# Side-chain replacements in a minibinder against phosphoribosylglycinamide formyltransferase

The target, phosphoribosylglycinamide formyltransferase from Pseudomonadota: MRVVCLISGGGSNLQALLDWQSKGLLGDAKIVGVISNNAGVYGLERAKNANISTSVLSHHDYPDRLQFDRKLIELIDYYRPDLVVLAGFMRVLTSEFVSYYANRLINVHPSLLPKHKGLHTHRRAIEAGDTTSGATVHWVTEELDSGNIIRQVEVPIQTDDSEDSLQRRVLEAEHTLYPSVIRDLSLGLISC

The starting minibinder, 63 residues long: MPFRLDGLGEVGAAEAERMAVTFLSQYEEVHINDGYEPDEEEERDVRLFDAVFRRLEAAEARR

The predicted pose of the binder on its target:
Amino acid sequence: MRVVCLISGGGSNLQALLDWQSKGLLGDAKIVGVISNNAGVYGLERAKNANISTSVLSHHDYPDRLQFDRKLIELIDYYRPDLVVLAGFMRVLTSEFVSYYANRLINVHPSLLPKHKGLHTHRRAIEAGDTTSGATVHWVTEELDSGNIIRQVEVPIQTDDSEDSLQRRVLEAEHTLYPSVIRDLSLGLISC
Amino acid sequence: MPFRLDGLGEVGAAEAERMAVTFLSQYEEVHINDGYEPDEEEERDVRLFDAVFRRLEAAEARR
Repeated sequence: MRVVCLISGGGSNLQALLDWQSKGLLGDAKIVGVISNNAGVYGLERAKNANISTSVLSHHDYPDRLQFDRKLIELIDYYRPDLVVLAGFMRVLTSEFVSYYANRLINVHPSLLPKHKGLHTHRRAIEAGDTTSGATVHWVTEELDSGNIIRQVEVPIQTDDSEDSLQRRVLEAEHTLYPSVIRDLSLGLISC
Repeated sequence: MPFRLDGLGEVGAAEAERMAVTFLSQYEEVHINDGYEPDEEEERDVRLFDAVFRRLEAAEARR
């Protein structure tokens, strides 16, 4: 299963995928390309250090989001991916992009979807008095739908948690959840 | 209830919610977790999609 990862920055989730790949833990998945919309970001160095091909496509070179997304599709397809992975990609995805990658595009969200959509997810979980938070991996489709949830992991909220301490705990859980989903997709272990 | 989104035109409520959830997940990943500093266009997008959720929540409260 050929995987392309999209990043904009430091790529901590990308590194978790690369670590699992280096240990032979991604099943039949192989990261074949990493694309950033920004040059000189640490996530590109992570990919290079793992001997993964990298490309940069600057959104500043295009007049609008649709022209950028069309070029992004061309660049992604150069790698011939079976799966496209959002791993900290700071671009609004058009419906044309999302529909082109139907059933091949995944995201991780730092809550137990459908809870706490939007900004400040960890703060909102604490302020709601929740005792459990988590992370969700889901298919990215034109519309948000609960049937798109692939896997969730629960993360406890401790009584003394700050927004920062909960964030770090959830991020650590994402670093196991995301590579495990990619592995299991590659092995045909996830019913779609 | 359609949304007018800068650079995207009019989009339906379900598509606007999908855009907002996906984009703000990535914002929290890259800015909060990885210390990325958004450019001015990206900051406008964050405000735009935060406003989408505020409008959706206000519409739900009126039901």

The site is built largely from target loops, including Ser8 to Gly11, Ala87 to Thr94, Lys117 to His120 and Val140 to Leu144. The binder's first helix runs among them and reaches target Asn107 and His109 on a strand, while its second helix meets target Arg65, Val92, Leu119 and Arg124.

All structures here are computed, and every outcome reflects a predicted score for the interface rather than a measurement. Each mutant is compared with its parent, the best design up to that point.

## Glu42Gln

Binder Glu42, in the second helix, rests against target Met90. The replacement is predicted to be neutral and is not kept. Gln42 retains that contact and adds a hydrogen bond to the Met90 backbone, so an extra bond in a model need not bring a benefit.

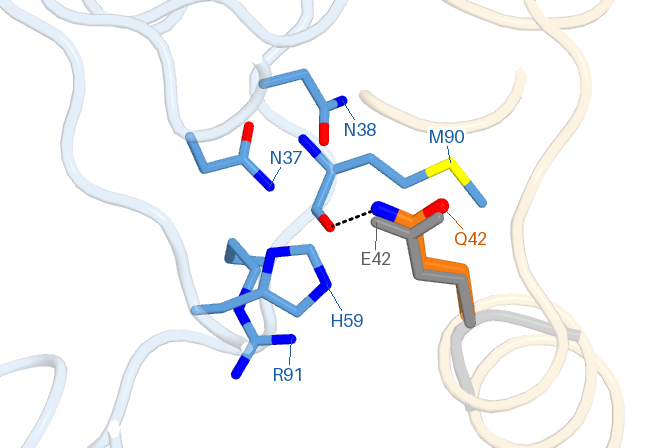
Glu42Gln near target Met90 and Arg91, with the old side chain gray, the new one orange and target residues blue. Each close-up shows one of several predicted models, with close polar atoms joined by dashes; the discussion ignores those that don't recur across predictions.

## Gly7Asp + Ile32Gly

Binder Gly7, in a loop, grazes target Arg65. Ile32, in the first helix, meets target Gln167 through packing and a backbone hydrogen bond. Predicted binding is unchanged, and the parent stays. Asp7 forms a salt bridge with Arg65 but sits near the like charge of target Asp64, while Gly32 has no stable contact. Gains and losses may cancel, or both may be small.

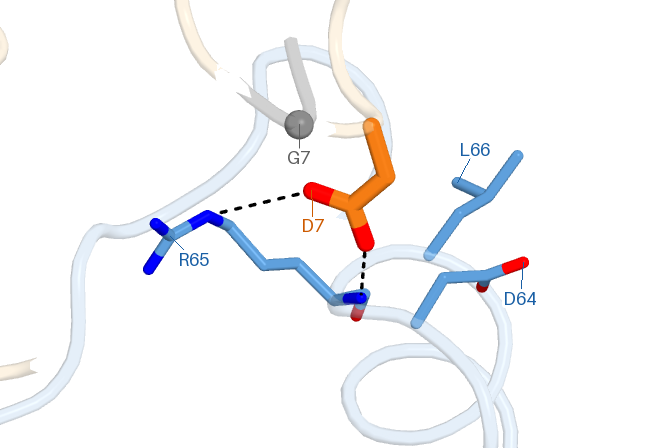
Gly7Asp beside target Asp64, Arg65 and Leu66.

## Asp34Ala

At the end of the first helix, binder Asp34 hydrogen-bonds to target Ser12 and to the backbone of Gly11 and Ser12. The mutant ranks worse. Ala34 only brushes target Gly10. A carboxylate suits a loop offering backbone NH groups and a hydroxyl, and losing those bonds probably explains the cost.

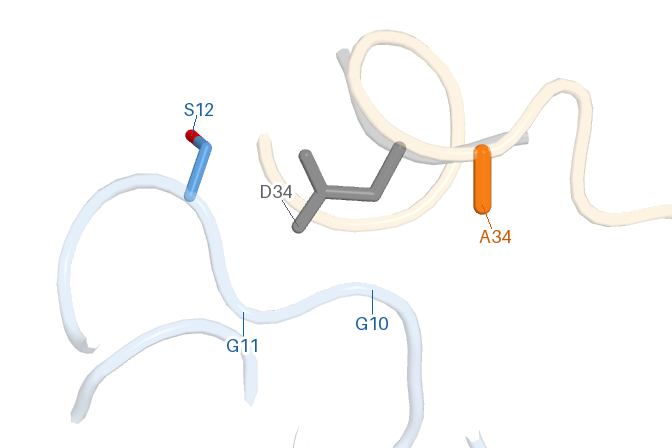
Asp34Ala at target Gly10, Gly11 and Ser12.

## Thr22Val

Binder Thr22, midway along the first helix, lies against target Val140. This mutant ranks better and becomes the parent. Val22 touches the same residue, with a similar shape but a methyl in place of the hydroxyl. It likely avoids the cost of burying a polar group against a hydrophobic surface.

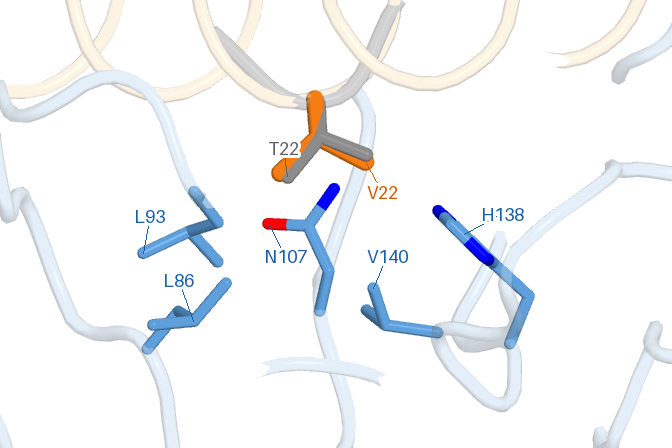
Thr22Val among target Leu86, Leu93 and Val140.

## Arg18Met + Val22Phe

In the first helix, binder Arg18 hydrogen-bonds to the backbone of target Leu93, Thr141 and Glu142, and Val22 touches target Val140. The pair ranks level with the parent and is set aside. Met18 lacks those bonds but still meets target Val98 and Glu142, while Phe22 spreads over target His138, Val140 and Leu144. Added packing may offset the lost bonds.

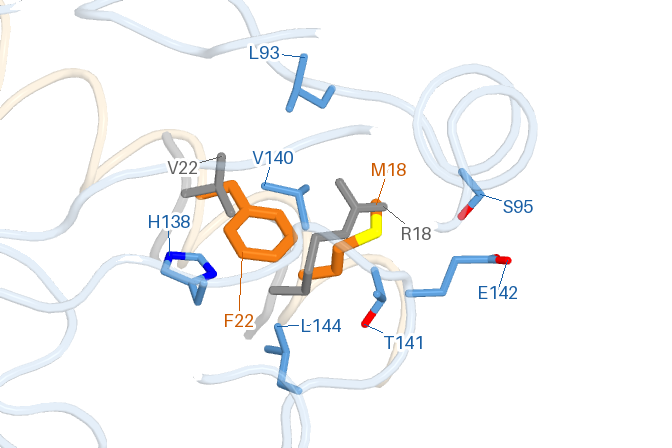
Arg18Met + Val22Phe near target Leu93, His138, Val140 and Glu142.

## Met19Ile + Val21Trp

On the same helix, binder Met19 contacts target Val92, and Val21 contacts target Lys117 and Leu144. The combination is predicted to be neutral and is not retained. Trp21 reaches further, to target Leu113 and His138, but Ile19 makes only faint contact and binder Glu17 loses its salt bridge to Lys117. This may be another even trade.

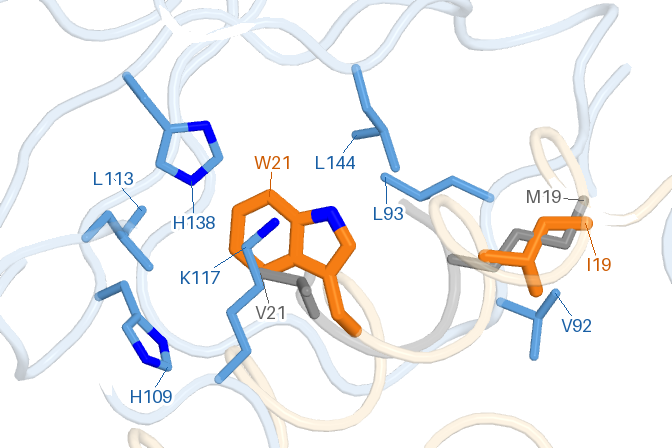
Met19Ile + Val21Trp with target Val92, Leu113, Lys117, His138 and Leu144.

## Asp45Glu

Binder Asp45, in the second helix, pairs with target Arg65 and touches Val92. The ranking is about the same, so the parent stands. Glu45 keeps the salt bridge without the Val92 contact, suggesting that either length of acid can serve here.

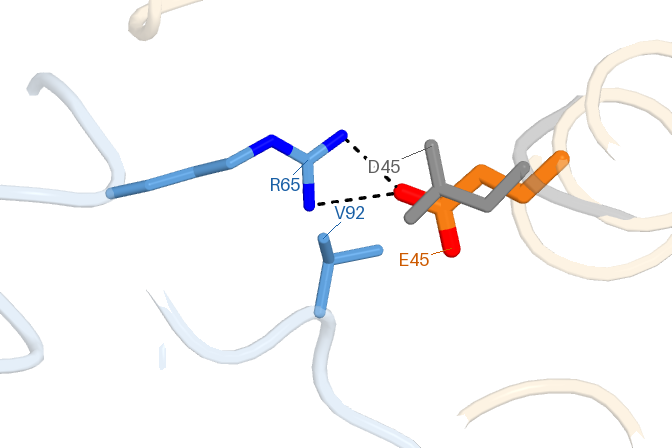
Asp45Glu beside target Arg65 and Val92.

## Gln26Trp

From the first helix, binder Gln26 hydrogen-bonds to target Asn107 and the backbone of Gly88 and Phe89. Predicted binding is reduced. Trp26 keeps a bond to Asn107 and packs widely, including against target Asn13, Leu86 and Val108. However, the backbone bonds disappear and binder Glu29 loses packing. Bulk seems a poor substitute for an amide that can both donate and accept hydrogen bonds.

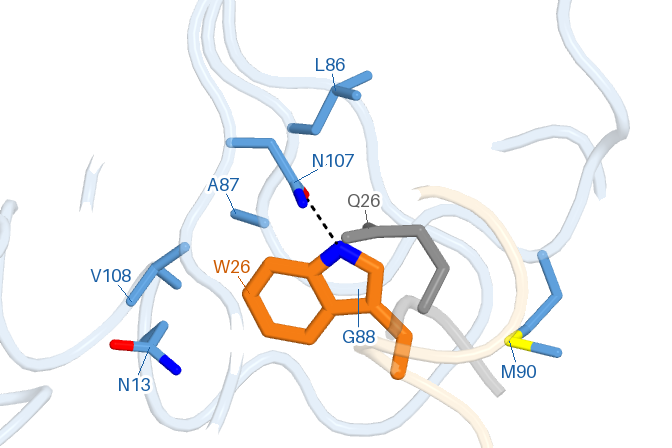
Gln26Trp among target Asn13, Leu86, Gly88 and Asn107.

## Gln26Arg + Glu41Gln

Binder Gln26 links the target's Gly88 loop to Asn107, and Glu41, in the second helix, forms a salt bridge with target Arg91. The mutant ranks far lower. Arg26 bonds instead to target Glu174 and the Val108 backbone, and Gln41 holds Arg91 by a hydrogen bond. Losing the Gln26 network is a plausible cause, though the lost charge pair may contribute.

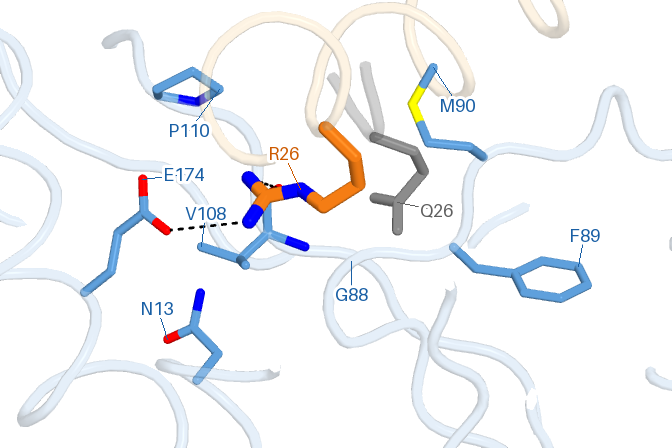
Gln26Arg with target Gly88, Phe89, Val108 and Glu174.

## Asp6Glu + Gln26Asn

Binder Asp6, in a loop, lightly touches target Arg65, while Gln26 bonds to target Gly88, Phe89 and Asn107. This pair is far inferior by the score. The mutant cannot be placed reliably on the target, so its contacts are unknown. Asparagine may be too short to span the glutamine's partners, but an effect of Glu6 cannot be excluded.

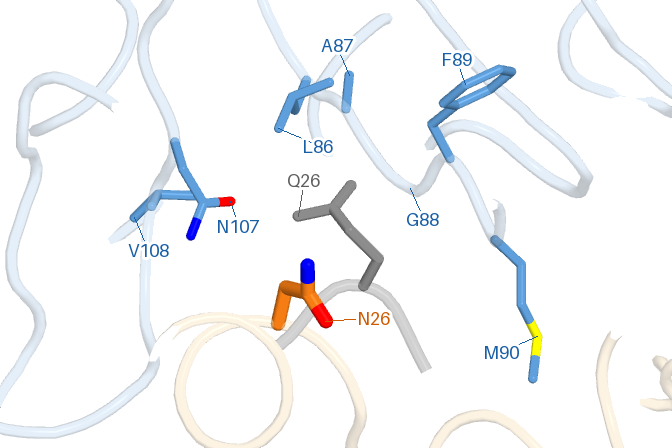
Gln26Asn, overlaid on the parent's pose, near target Gly88, Phe89 and Asn107.

## Val22Trp + Asp39Leu

Binder Val22 sits against target Val140, and Asp39, in the loop between the helices, skims target His59 and His60. Predicted binding is greatly reduced. Trp22 adds contacts with target Leu93 and Asn107, while binder Arg18 loses its hold on target Leu93 and Val98. Leu39 stays peripheral. Crowding by the large indole is plausible, although neither replacement is tested alone.

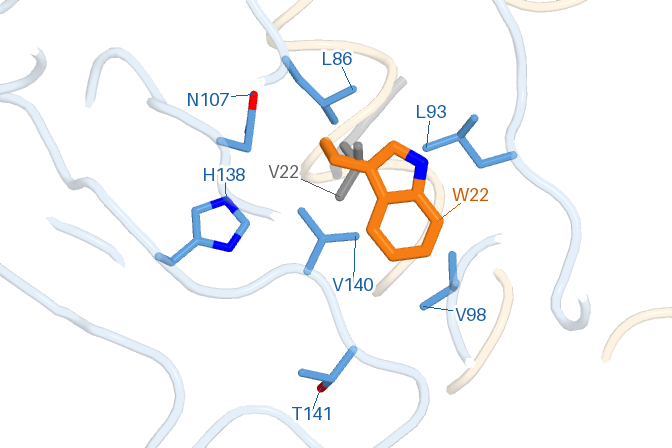
Val22Trp among target Leu93, Val98, Asn107 and Val140.

## Gly7Asp

Binder Gly7, with its marginal contact to target Arg65, is now replaced alone. The change is predicted to be neutral and is not kept. Asp7 again forms the salt bridge, whose value may be offset by repulsion from neighboring target Asp64.

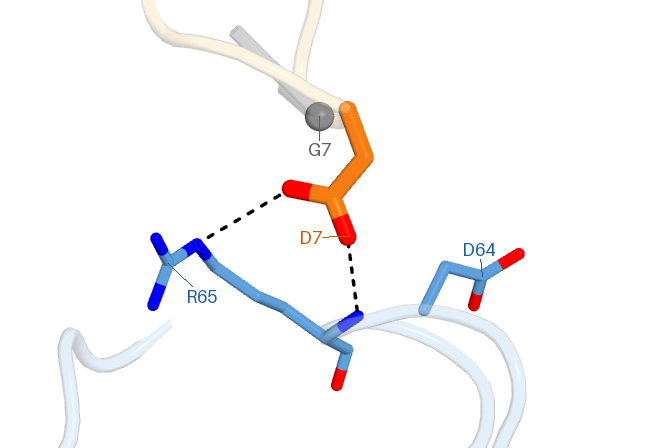
Gly7Asp next to target Asp64 and Arg65.

## Phe53Ile

Binder Phe53, in the second helix, covers target Lys117 and Gly118. The mutant ranks higher, and Ile53 joins Val22 in the parent. Isoleucine touches the same residues. Elsewhere, binder Asp50 gains a salt bridge to target Arg124, and binder Glu17 meets target Leu144. The smaller side chain may let the helix settle more favorably.

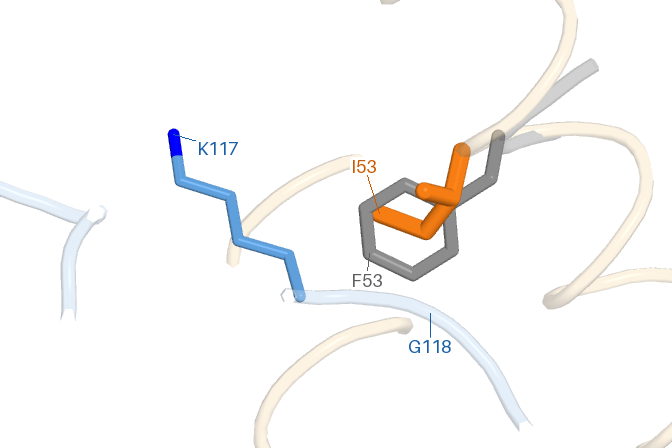
Phe53Ile against target Lys117 and Gly118.

## Val30Ala + Leu48Gln

Binder Val30, in the first helix, contacts target Gly88 and Met90, whereas Leu48, in the second, has no lasting target contact. Predicted binding is improved, and both replacements are carried forward. Ala30 keeps the same partners and Gln48 remains off the interface. Binder Gln26 and Tyr36 now reach target Leu86 and Ser8, respectively. Alanine may allow a closer fit and glutamine may suit an exposed position, but their contributions cannot be separated.

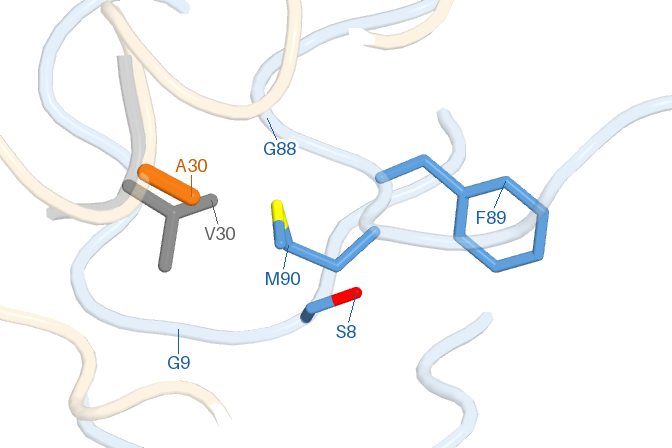
Val30Ala near target Ser8, Gly88 and Met90.

## Gln26Trp, with Ala30 nearby

In this parent, binder Gln26 touches target Leu86 as well as bonding to Gly88, Phe89 and Asn107. Tryptophan is again predicted to be deleterious. As before, it keeps an Asn107 bond, gives up the backbone bonds and disturbs binder Glu29, supporting the idea that this position needs a precise polar fit.

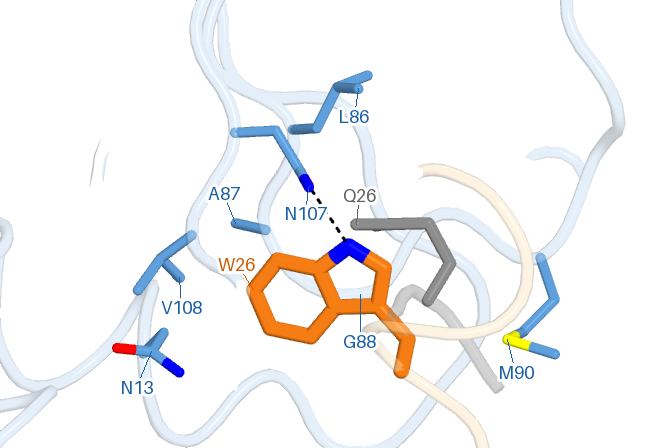
Gln26Trp with target Leu86, Ala87, Gly88 and Asn107.

## Arg18Gln + Glu28Asp

Binder Arg18 now hydrogen-bonds to target Ser95 and the Leu93 backbone, and Glu28, further along the first helix, touches target Pro110. Predicted binding is unchanged, and the parent is retained. Gln18 lies along target Thr141 to Leu144, bonding to the Thr141 backbone, and Asp28 still meets Pro110. Position 18 appears able to use alternative contacts.

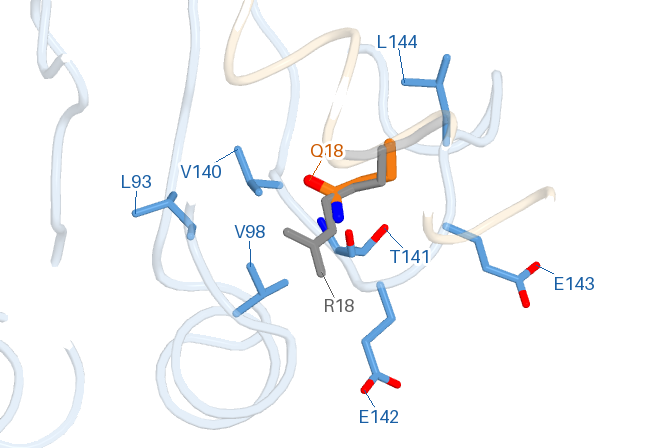
Arg18Gln beside target Leu93, Thr141, Glu142 and Leu144.

## Val22Leu

Binder Val22 still rests on target Val140. The mutant ranks about equal to the parent and is not adopted. Leu22 also reaches target Leu86 and Asn107, suggesting that there is room for a somewhat larger hydrophobic group but little reward for filling it.

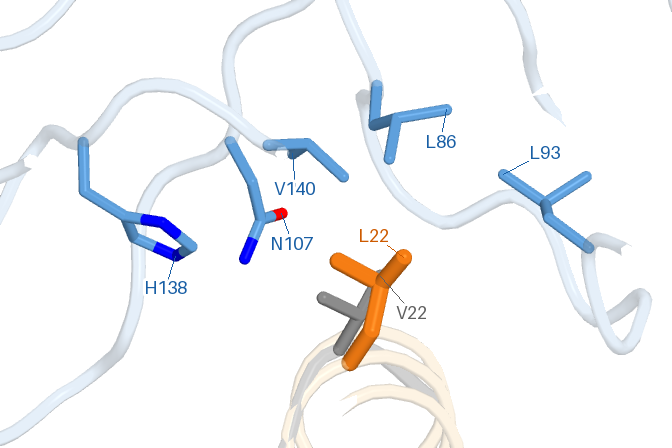
Val22Leu among target Leu86, Asn107 and Val140.

## The resulting design

The best design overall carries Thr22Val + Val30Ala + Leu48Gln + Phe53Ile and ranks far better than the start.

Its sequence: MPFRLDGLGEVGAAEAERMAVVFLSQYEEAHINDGYEPDEEEERDVRQFDAVIRRLEAAEARR

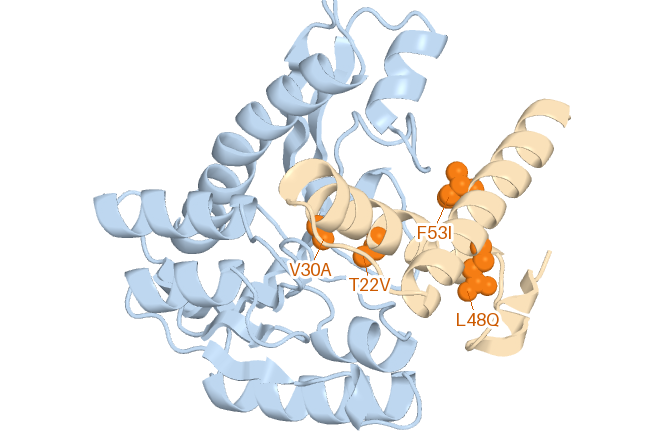
The final complex, with the target pale blue, the binder pale orange and the side chains that differ from the start as orange spheres.

## What this target wants from a binder

The predictions favor polar side chains matched to the target's loop backbones: binder Gln26 at target Gly88, Phe89 and nearby Asn107, and binder Asp34 at target Gly11 and Ser12. Every mutant that changes either one ranks lower, even when it gains packing or a salt bridge.

Around these anchors, they favor modest nonpolar side chains on the binder: valine or leucine at 22 against target Val140, and isoleucine at 53 against target Lys117 and Gly118. Alanine at 30 is favored in combination with glutamine at 48. Binder Phe23 and Tyr27 on target Met90, and binder Ser25 at target Asn107 and His109, also belong to the modelled interface, though no mutant tests them.

Binder positions 7, 18, 19, 21, 28, 32, 42 and 45 tolerate the replacements tried, many of them in pairs, without predicted gain. The predictions argue against returning to threonine at 22, removing the carboxylate at 34, exchanging the glutamine at 26, or combining tryptophan at 22 with leucine at 39.